The target is a peptidase M10 metallopeptidase domain-containing protein from the Terrabacteria group.

Target sequence: MPATREKVRLHLKVLENPDIPIGKMVNAMSEVYSTAGLDVEIVSTETLNLPHLKDVDVGTCTMGNITDEQKELFEYRNNVNDNELTVYFVRSTIPPYNGCAAHPLQRPGAVVTRVASVWTLGHEIGHVLGLQHVNNNDQLMTGNGTGNITNPPPDLNSSEIDTMRNSQYTTPN

Starting nanobody, numbered sequentially along the chain: QVQLVESGGGLVQAGGSLRLSCAASGSILSDYSSGWYRQAPGKQRELVAAITASGKLYYADSVKGRFTLSRDNAKNTVYLQMNSLKPEDTAVYYCNVNKDRPYWGQGTQVTVSS

Predicted complex (target, then binder):
Amino acid sequence: MPATREKVRLHLKVLENPDIPIGKMVNAMSEVYSTAGLDVEIVSTETLNLPHLKDVDVGTCTMGNITDEQKELFEYRNNVNDNELTVYFVRSTIPPYNGCAAHPLQRPGAVVTRVASVWTLGHEIGHVLGLQHVNNNDQLMTGNGTGNITNPPPDLNSSEIDTMRNSQYTTPN
Amino acid sequence: QVQLVESGGGLVQAGGSLRLSCAASGSILSDYSSGWYRQAPGKQRELVAAITASGKLYYADSVKGRFTLSRDNAKNTVYLQMNSLKPEDTAVYYCNVNKDRPYWGQGTQVTVSS
Repeated sequence: MPATREKVRLHLKVLENPDIPIGKMVNAMSEVYSTAGLDVEIVSTETLNLPHLKDVDVGTCTMGNITDEQKELFEYRNNVNDNELTVYFVRSTIPPYNGCAAHPLQRPGAVVTRVASVWTLGHEIGHVLGLQHVNNNDQLMTGNGTGNITNPPPDLNSSEIDTMRNSQYTTPN
Repeated sequence: QVQLVESGGGLVQAGGSLRLSCAASGSILSDYSSGWYRQAPGKQRELVAAITASGKLYYADSVKGRFTLSRDNAKNTVYLQMNSLKPEDTAVYYCNVNKDRPYWGQGTQVTVSS
């Protein structure tokens, strides 16, 4: 039975370019997401000059504990539709993570840092689409750091694919 | 290539103090996040304290109010002042700098006796 293709639509907001080019991160994400029948669409890319948010405080990086700096950063979402996601490319987070998918209510998106792996973008958007960590370095959602992924490209399992495709942030093509 | 040289570890009685130092090769601390991790036997390495390029600080809850992270960019050195030490602070302490990849020092043993 052919899978109906859906899409996830991203707006990229760049405070600091990552060491791995953004295009490589998008291509890596697209390779993995295609196995879920999801196309990745980059709707816009914008440079933001916000020196005070280049090193952003994300606290515990949990949905229930959003910092004031996260609230400020995620207000930079002009022309982003309700079913679209933002990605903020920053120099670092404090505490230092490769990325963080915690976001204010009604402001879906993620932060990706300068030192992120090629898989970090897809991993963090996976969280925004409802996925949780797994203890398996062959999978995109490994909780052991995406720099430790084995046998690339990493996998998505059938339960994860169902979750992603049922997300309010994935839409029919 | 970044080289990190740690010093200041040792044996200390509970309630005592130690000051750890980490000298980095090159003048890199103003541009990159750095800090300290620790690893006790049989446990995972955990973040103790970190400082960003812009100077923003983080401390693990278990050390807040007892440990102070500071940085001297002119000496390219980051410090961890550890006061009111407890036996549970016993671990190998690793300096870390996050540049193109994470760089680690050799580790320095801190042992807190009761």

All structures and effects on binding described here are computed, not measured.

The first step changes binder serine 33, which only grazes target Ser92, to threonine. The variant is predicted to bind more strongly than the starting design and becomes the current lead. Thr33 rests against target Pro96, so its added methyl group probably supplies a nonpolar contact with the proline ring.

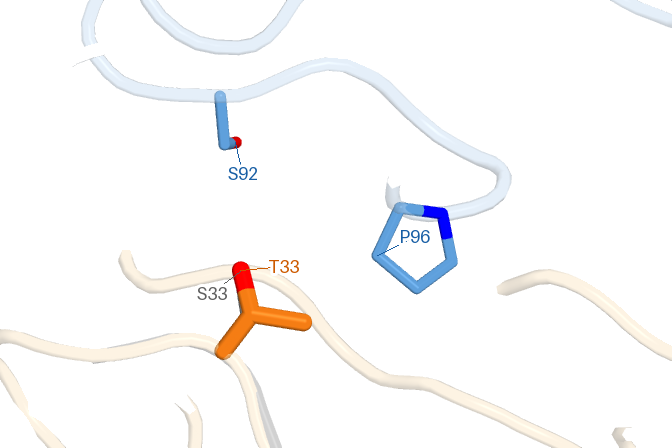
Serine 33 to threonine beside target Ser92 and Pro96, with the old side chain gray, the new one orange and target residues blue. The close-ups each come from a single predicted structure, whose polar contacts are dashed; only those that persist from model to model count as bonds in the text.

Next, threonine 52 to asparagine is paired with alanine 53 to glutamate. Thr52 hydrogen-bonds to target Asp55 and lies against it and Ile94, while Ala53 touches target Arg91. With both applied, predicted binding falls steeply, and no reliable bound arrangement emerges. Asparagine may fit poorly, or glutamate may bring negative charge too near Asp55, but their effects cannot be separated.

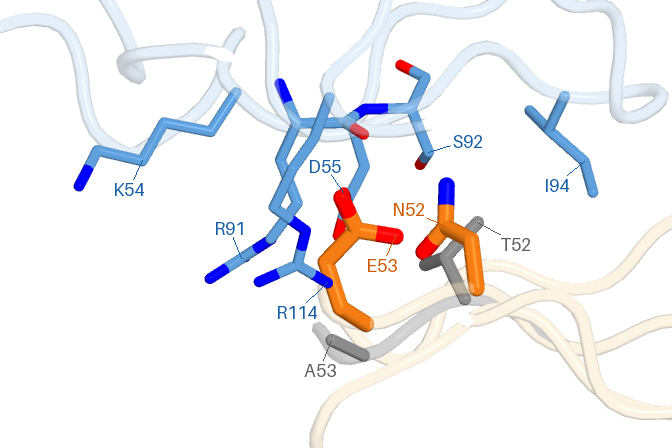
Threonine 52 to asparagine and alanine 53 to glutamate, overlaid on the earlier pose near target Asp55, Arg91 and Ile94.

Alanine 50 to valine enlarges a binder side chain that sits against target Pro96. In the calculations this hurts binding badly. The nanobody can no longer be placed with confidence, which suggests that the proline leaves no room for two more methyl groups.

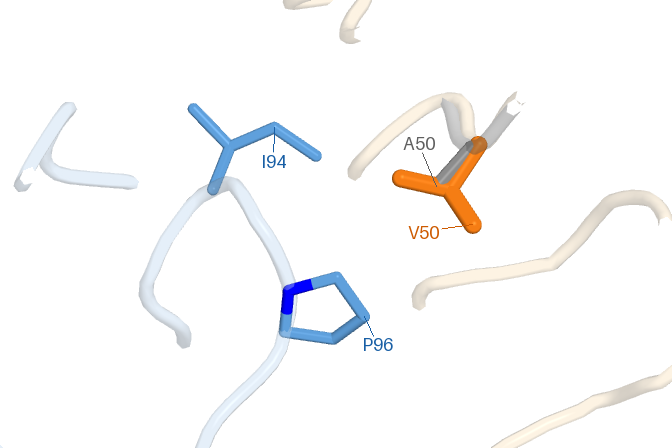
Alanine 50 to valine, overlaid on the earlier pose near target Ile94 and Pro96.

Tyrosine 32 to histidine replaces a binder ring that leans on target Arg114. If tested, it is expected to come out ahead of the current lead, and it is carried forward. His32 hydrogen-bonds to the arginine, and binder Asp31 gains a salt bridge to it. The smaller, polar ring may let the charged group approach both residues.

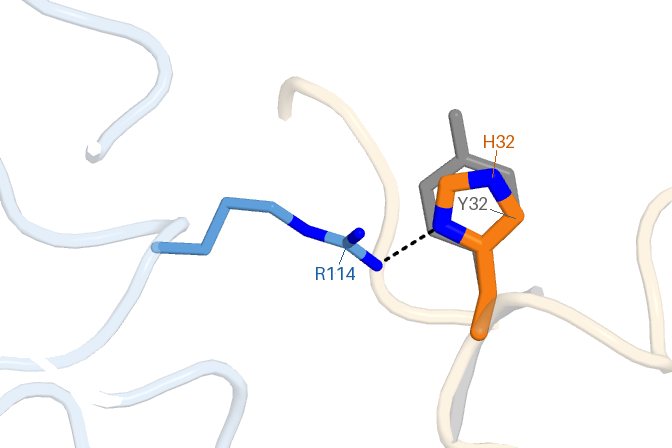
Tyrosine 32 to histidine beside target Arg114.

Proline 102 to serine alters a position in the binder's CDR3 loop with no lasting target contact. The modelled variant seems to bind about as strongly as the current lead and is not kept. Serine finds no steady partner either, which probably explains the indifference.

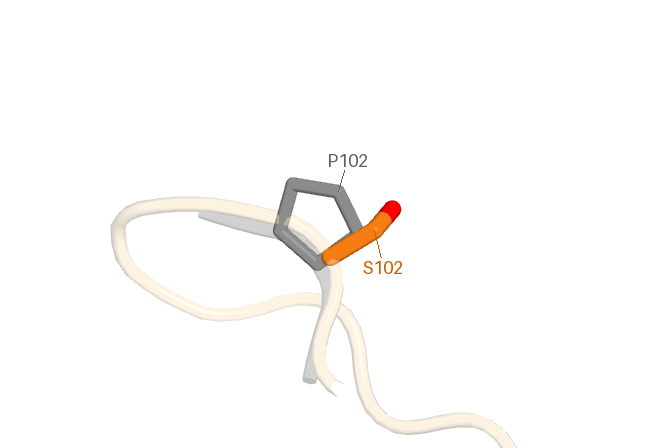
Proline 102 to serine, with no target residue near enough to draw.

Another step combines alanine 53 to glycine with asparagine 98 to phenylalanine. The alanine meets target Arg91, and the asparagine brushes target Pro96 and Val115. If both are applied, binding is predicted to drop sharply. No dependable complex results. Glycine may loosen the loop while giving up the arginine contact, though the phenylalanine could also contribute.

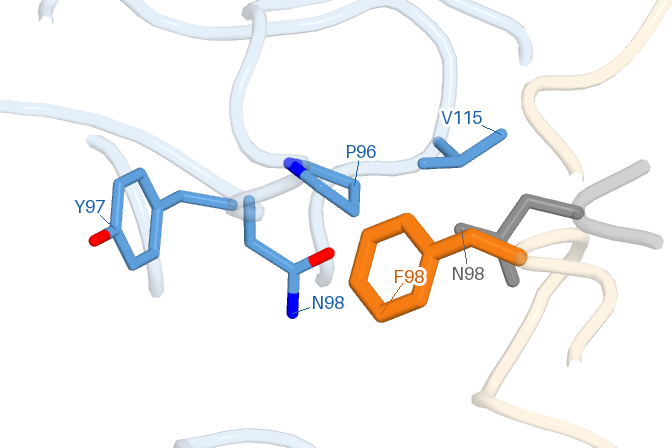
Binder asparagine 98 to phenylalanine near target Pro96, Tyr97 and Val115.

Leucine 57 to tyrosine changes a binder residue at the fringe of target Ile94. Evaluated computationally, it hurts binding. Tyr57 remains just as peripheral, while neighbouring binder Lys56 stops resting against target Asp55. The cost may therefore be indirect, with the large ring disturbing the loop.

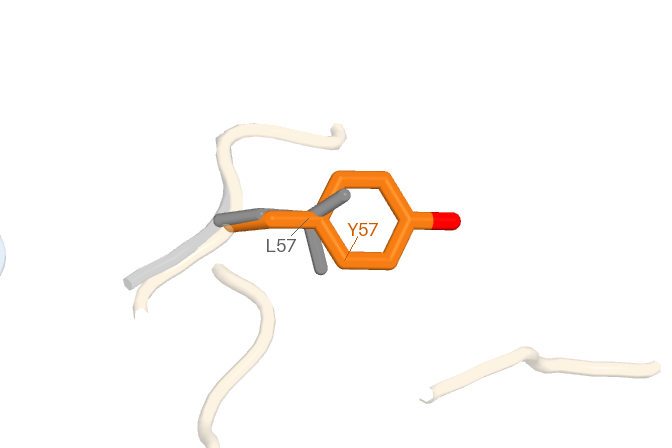
Leucine 57 to tyrosine, with no target residue near enough to draw.

Threonine 33 to tryptophan revisits a binder contact with target Pro96. This variant is expected to finish far behind the current lead. It has no convincing bound position, so a space that accepts an extra methyl group is probably too tight for an indole.

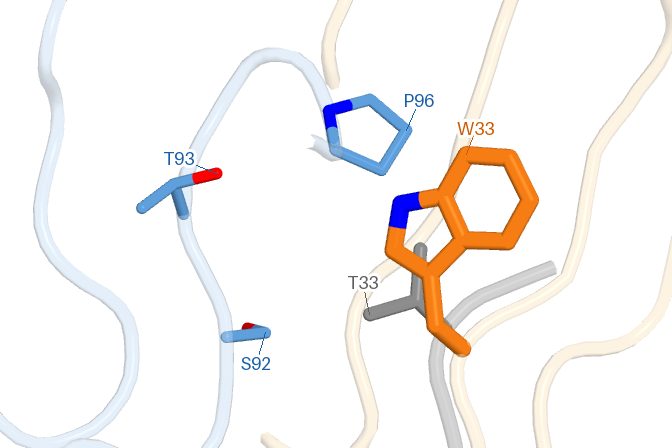
Threonine 33 to tryptophan beside target Ser92, Thr93 and Pro96.

Leucine 57 to valine shortens the binder side chain that skims target Ile94. The variant is predicted to bind about as well as the current lead, and leucine stays. Valine makes the same glancing contact, suggesting that this side chain contributes little directly.

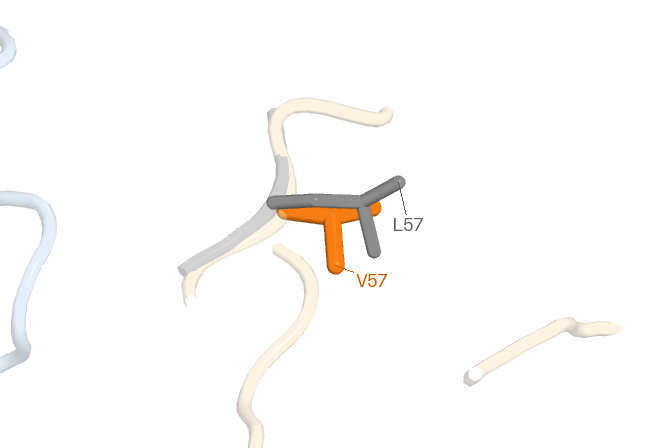
Leucine 57 to valine, with no target residue near enough to draw.

Aspartate 31 to histidine replaces a binder residue that holds target Arg114 through a salt bridge and a backbone hydrogen bond. With this substitution, computed binding goes down. The backbone bond survives but the salt bridge does not, as expected when a carboxylate gives way to a mostly neutral ring.

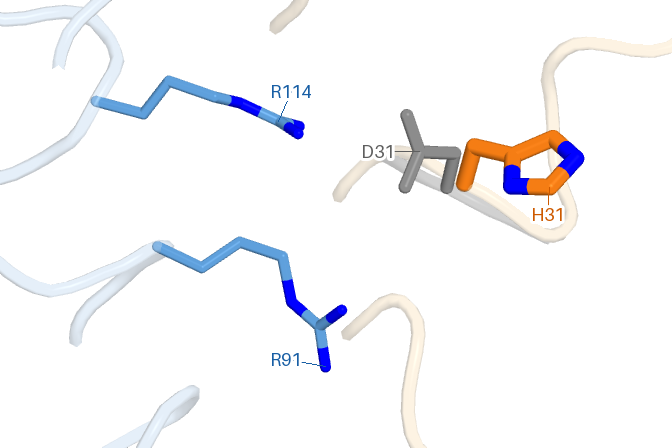
Aspartate 31 to histidine near target Arg91 and Arg114.

Serine 54 to isoleucine changes a binder residue that hydrogen-bonds to target Asp55 through both backbone and side chain. The predicted harm to binding is severe, and the complex cannot be modelled reliably. Isoleucine lacks the hydroxyl and probably pushes nonpolar bulk against a carboxylate that needs hydrogen-bond donors.

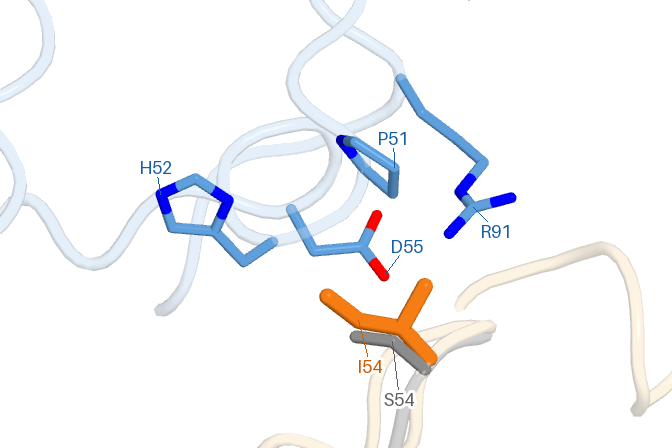
Serine 54 to isoleucine, overlaid on the earlier pose near target His52, Asp55 and Arg91.

Lysine 56 to arginine exchanges one positive binder residue for another. The lysine forms a salt bridge with target Glu69, hydrogen-bonds to the backbone of target His52 and Asp55, and lies along Asp55. By prediction, the variant should fall far behind the current lead. Arg56 keeps the salt bridge and the Asp55 backbone bond and reaches target Ile94, but loses the His52 bond and the close fit against Asp55. Charge alone appears insufficient, since the flat guanidinium group may not fit where a compact ammonium group does.

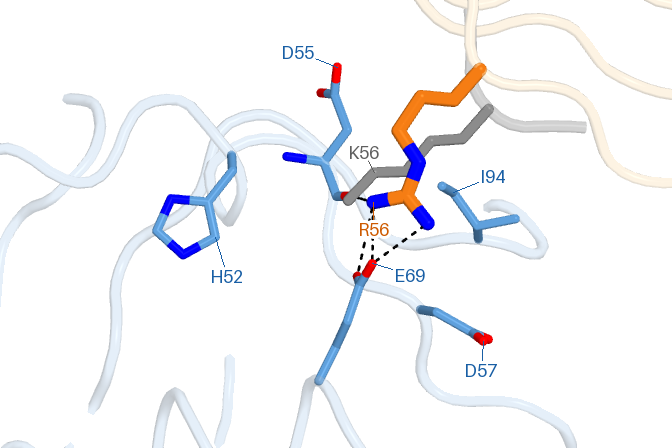
Lysine 56 to arginine among target His52, Asp55, Glu69 and Ile94.

Binder asparagine 98 to phenylalanine now comes with lysine 99 to alanine. Both original residues lightly touch target Val115, with the asparagine also near target Pro96 and the lysine near target Asp19. Modelled binding seems about equal to that of the current lead, so neither is kept. Phe98 settles against target Pro96, Tyr97 and Val115, and Ala99 grazes Val115, but binder Leu47 and Ala50 lose their hold on Pro96. Gains and losses may cancel. This also casts suspicion on Gly53 in the earlier pairing, without isolating it.

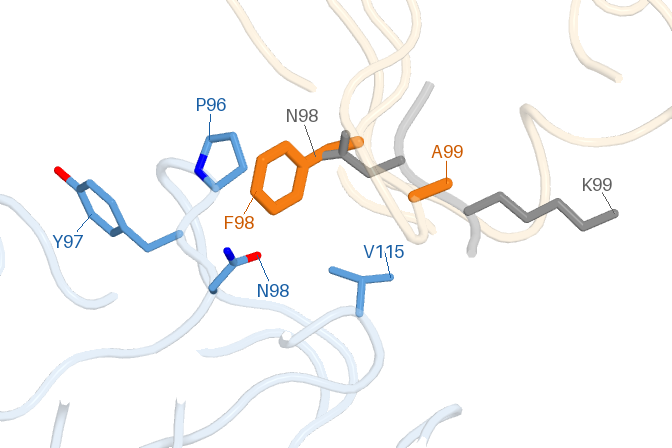
Binder asparagine 98 to phenylalanine and lysine 99 to alanine near target Pro96, Tyr97 and Val115.

Threonine 52 to serine is combined with proline 102 to serine. The threonine bonds to target Asp55 and touches it and Ile94, whereas the proline has no steady partner. With both applied, predicted binding rises, and the pair enters the current lead. Ser52 keeps both interactions with Asp55 but gives up Ile94, and Ser102 remains unengaged. Since the substitution at 102 is neutral alone, Ser52 probably accounts for the gain, perhaps by letting the hydroxyl settle more comfortably.

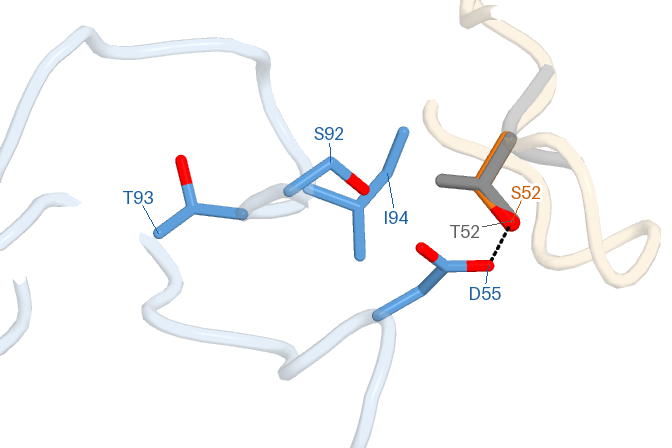
Threonine 52 to serine beside target Asp55 and Ile94.

Lysine 56 to tyrosine is joined by tyrosine 58 to leucine. The lysine links target His52, Asp55 and Glu69, and Tyr58 covers target Ile94 and Pro95. In the calculations the pair greatly weakens binding, leaving no trustworthy complex. Losing the positive charge, the broad aromatic contact or both could be responsible.

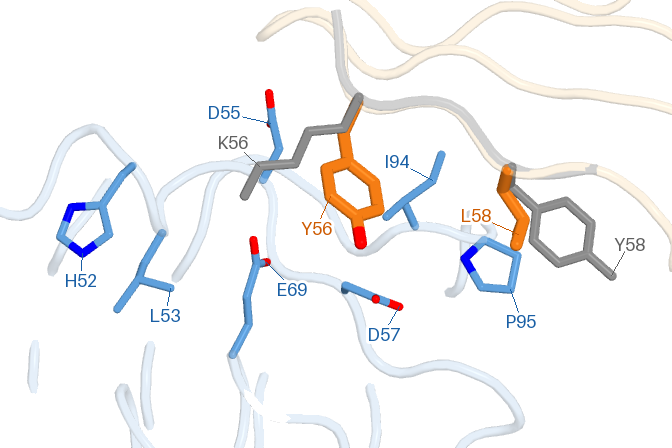
Lysine 56 to tyrosine and tyrosine 58 to leucine, overlaid on the earlier pose near target Asp55, Glu69, Ile94 and Pro95.

Serine 52 to tyrosine replaces a small binder residue hydrogen-bonded to target Asp55. If tested, it is expected to trail the current lead by a wide margin. Its placement on the target is uncertain. Tyrosine also carries a hydroxyl, but on a ring that probably overshoots the aspartate and crowds the site.

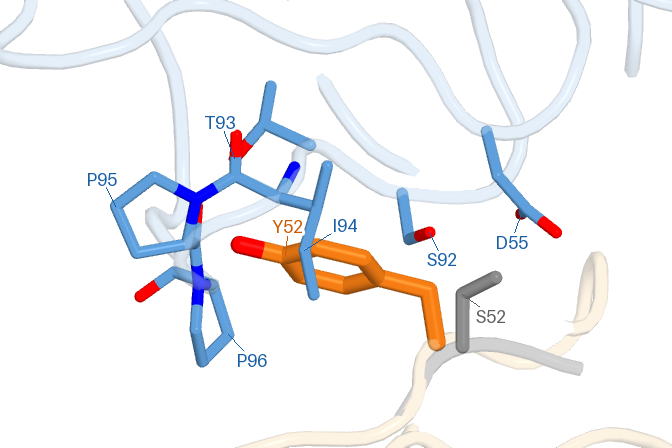
Serine 52 to tyrosine, overlaid on the earlier pose near target Asp55, Ile94 and Pro96.

Isoleucine 51 to leucine accompanies alanine 53 to tryptophan. The isoleucine scarcely reaches target Ile94, while the alanine lies against target Arg91. The variant is predicted to bind far less strongly than the current lead, with no well-defined bound arrangement. Tryptophan's bulk is a plausible cause, although neither substitution is tried alone.

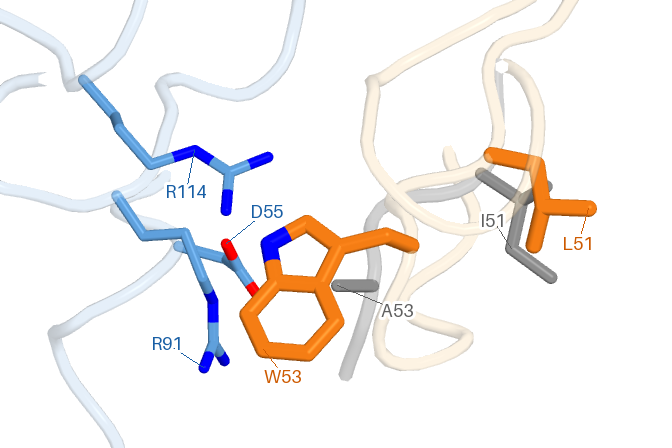
Isoleucine 51 to leucine and alanine 53 to tryptophan near target Asp55, Arg91 and Arg114.

Aspartate 31 to asparagine puts an amide in place of the binder carboxylate paired with target Arg114. If it is applied, binding is predicted to decline steeply. Only the backbone hydrogen bond remains. Because the shape hardly changes, the missing charge is the likely cause, though the contacts do not explain why asparagine fares worse than histidine.

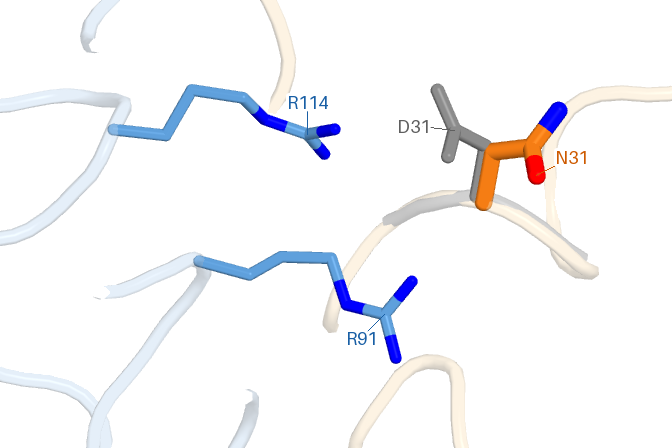
Aspartate 31 to asparagine near target Arg91 and Arg114.

The best design overall carries tyrosine 32 to histidine, serine 33 to threonine, threonine 52 to serine and proline 102 to serine. It is predicted to bind far better than the starting nanobody, and its interface is modelled with confidence.

Final sequence: QVQLVESGGGLVQAGGSLRLSCAASGSILSDHTSGWYRQAPGKQRELVAAISASGKLYYADSVKGRFTLSRDNAKNTVYLQMNSLKPEDTAVYYCNVNKDRSYWGQGTQVTVSS

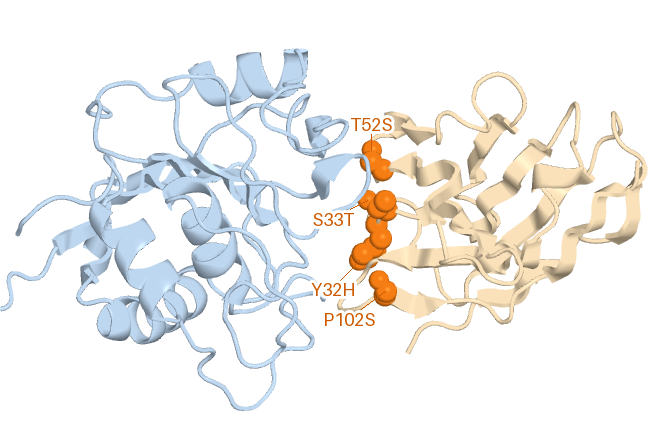
The final complex, with the target pale blue, the binder pale orange and the side chains that differ from the start as orange spheres.

The predictions favor a binder whose CDR2 loop surrounds target Asp55 with small hydrogen-bond donors, Ser52 and Ser54, and whose Lys56 reaches both the target backbone and target Glu69. In CDR1 they favor a negative charge at 31 to meet target Arg114. Histidine at 32 may support that salt bridge, although its own hydrogen bond is not among the final contacts.

The target's nonpolar stretch from Ile94 to Pro96 is best met by binder Thr33, Leu47, Ala50 and Tyr58, and target Arg91 by binder Ala53. The predictions disfavor large side chains at binder positions 33, 52 and 54, even valine at 50, tyrosine at 57, arginine at 56 and loss of the charge at 31. Every pairing that replaces Ala53 also fares poorly, while substitutions confined to CDR3 bring no predicted gain.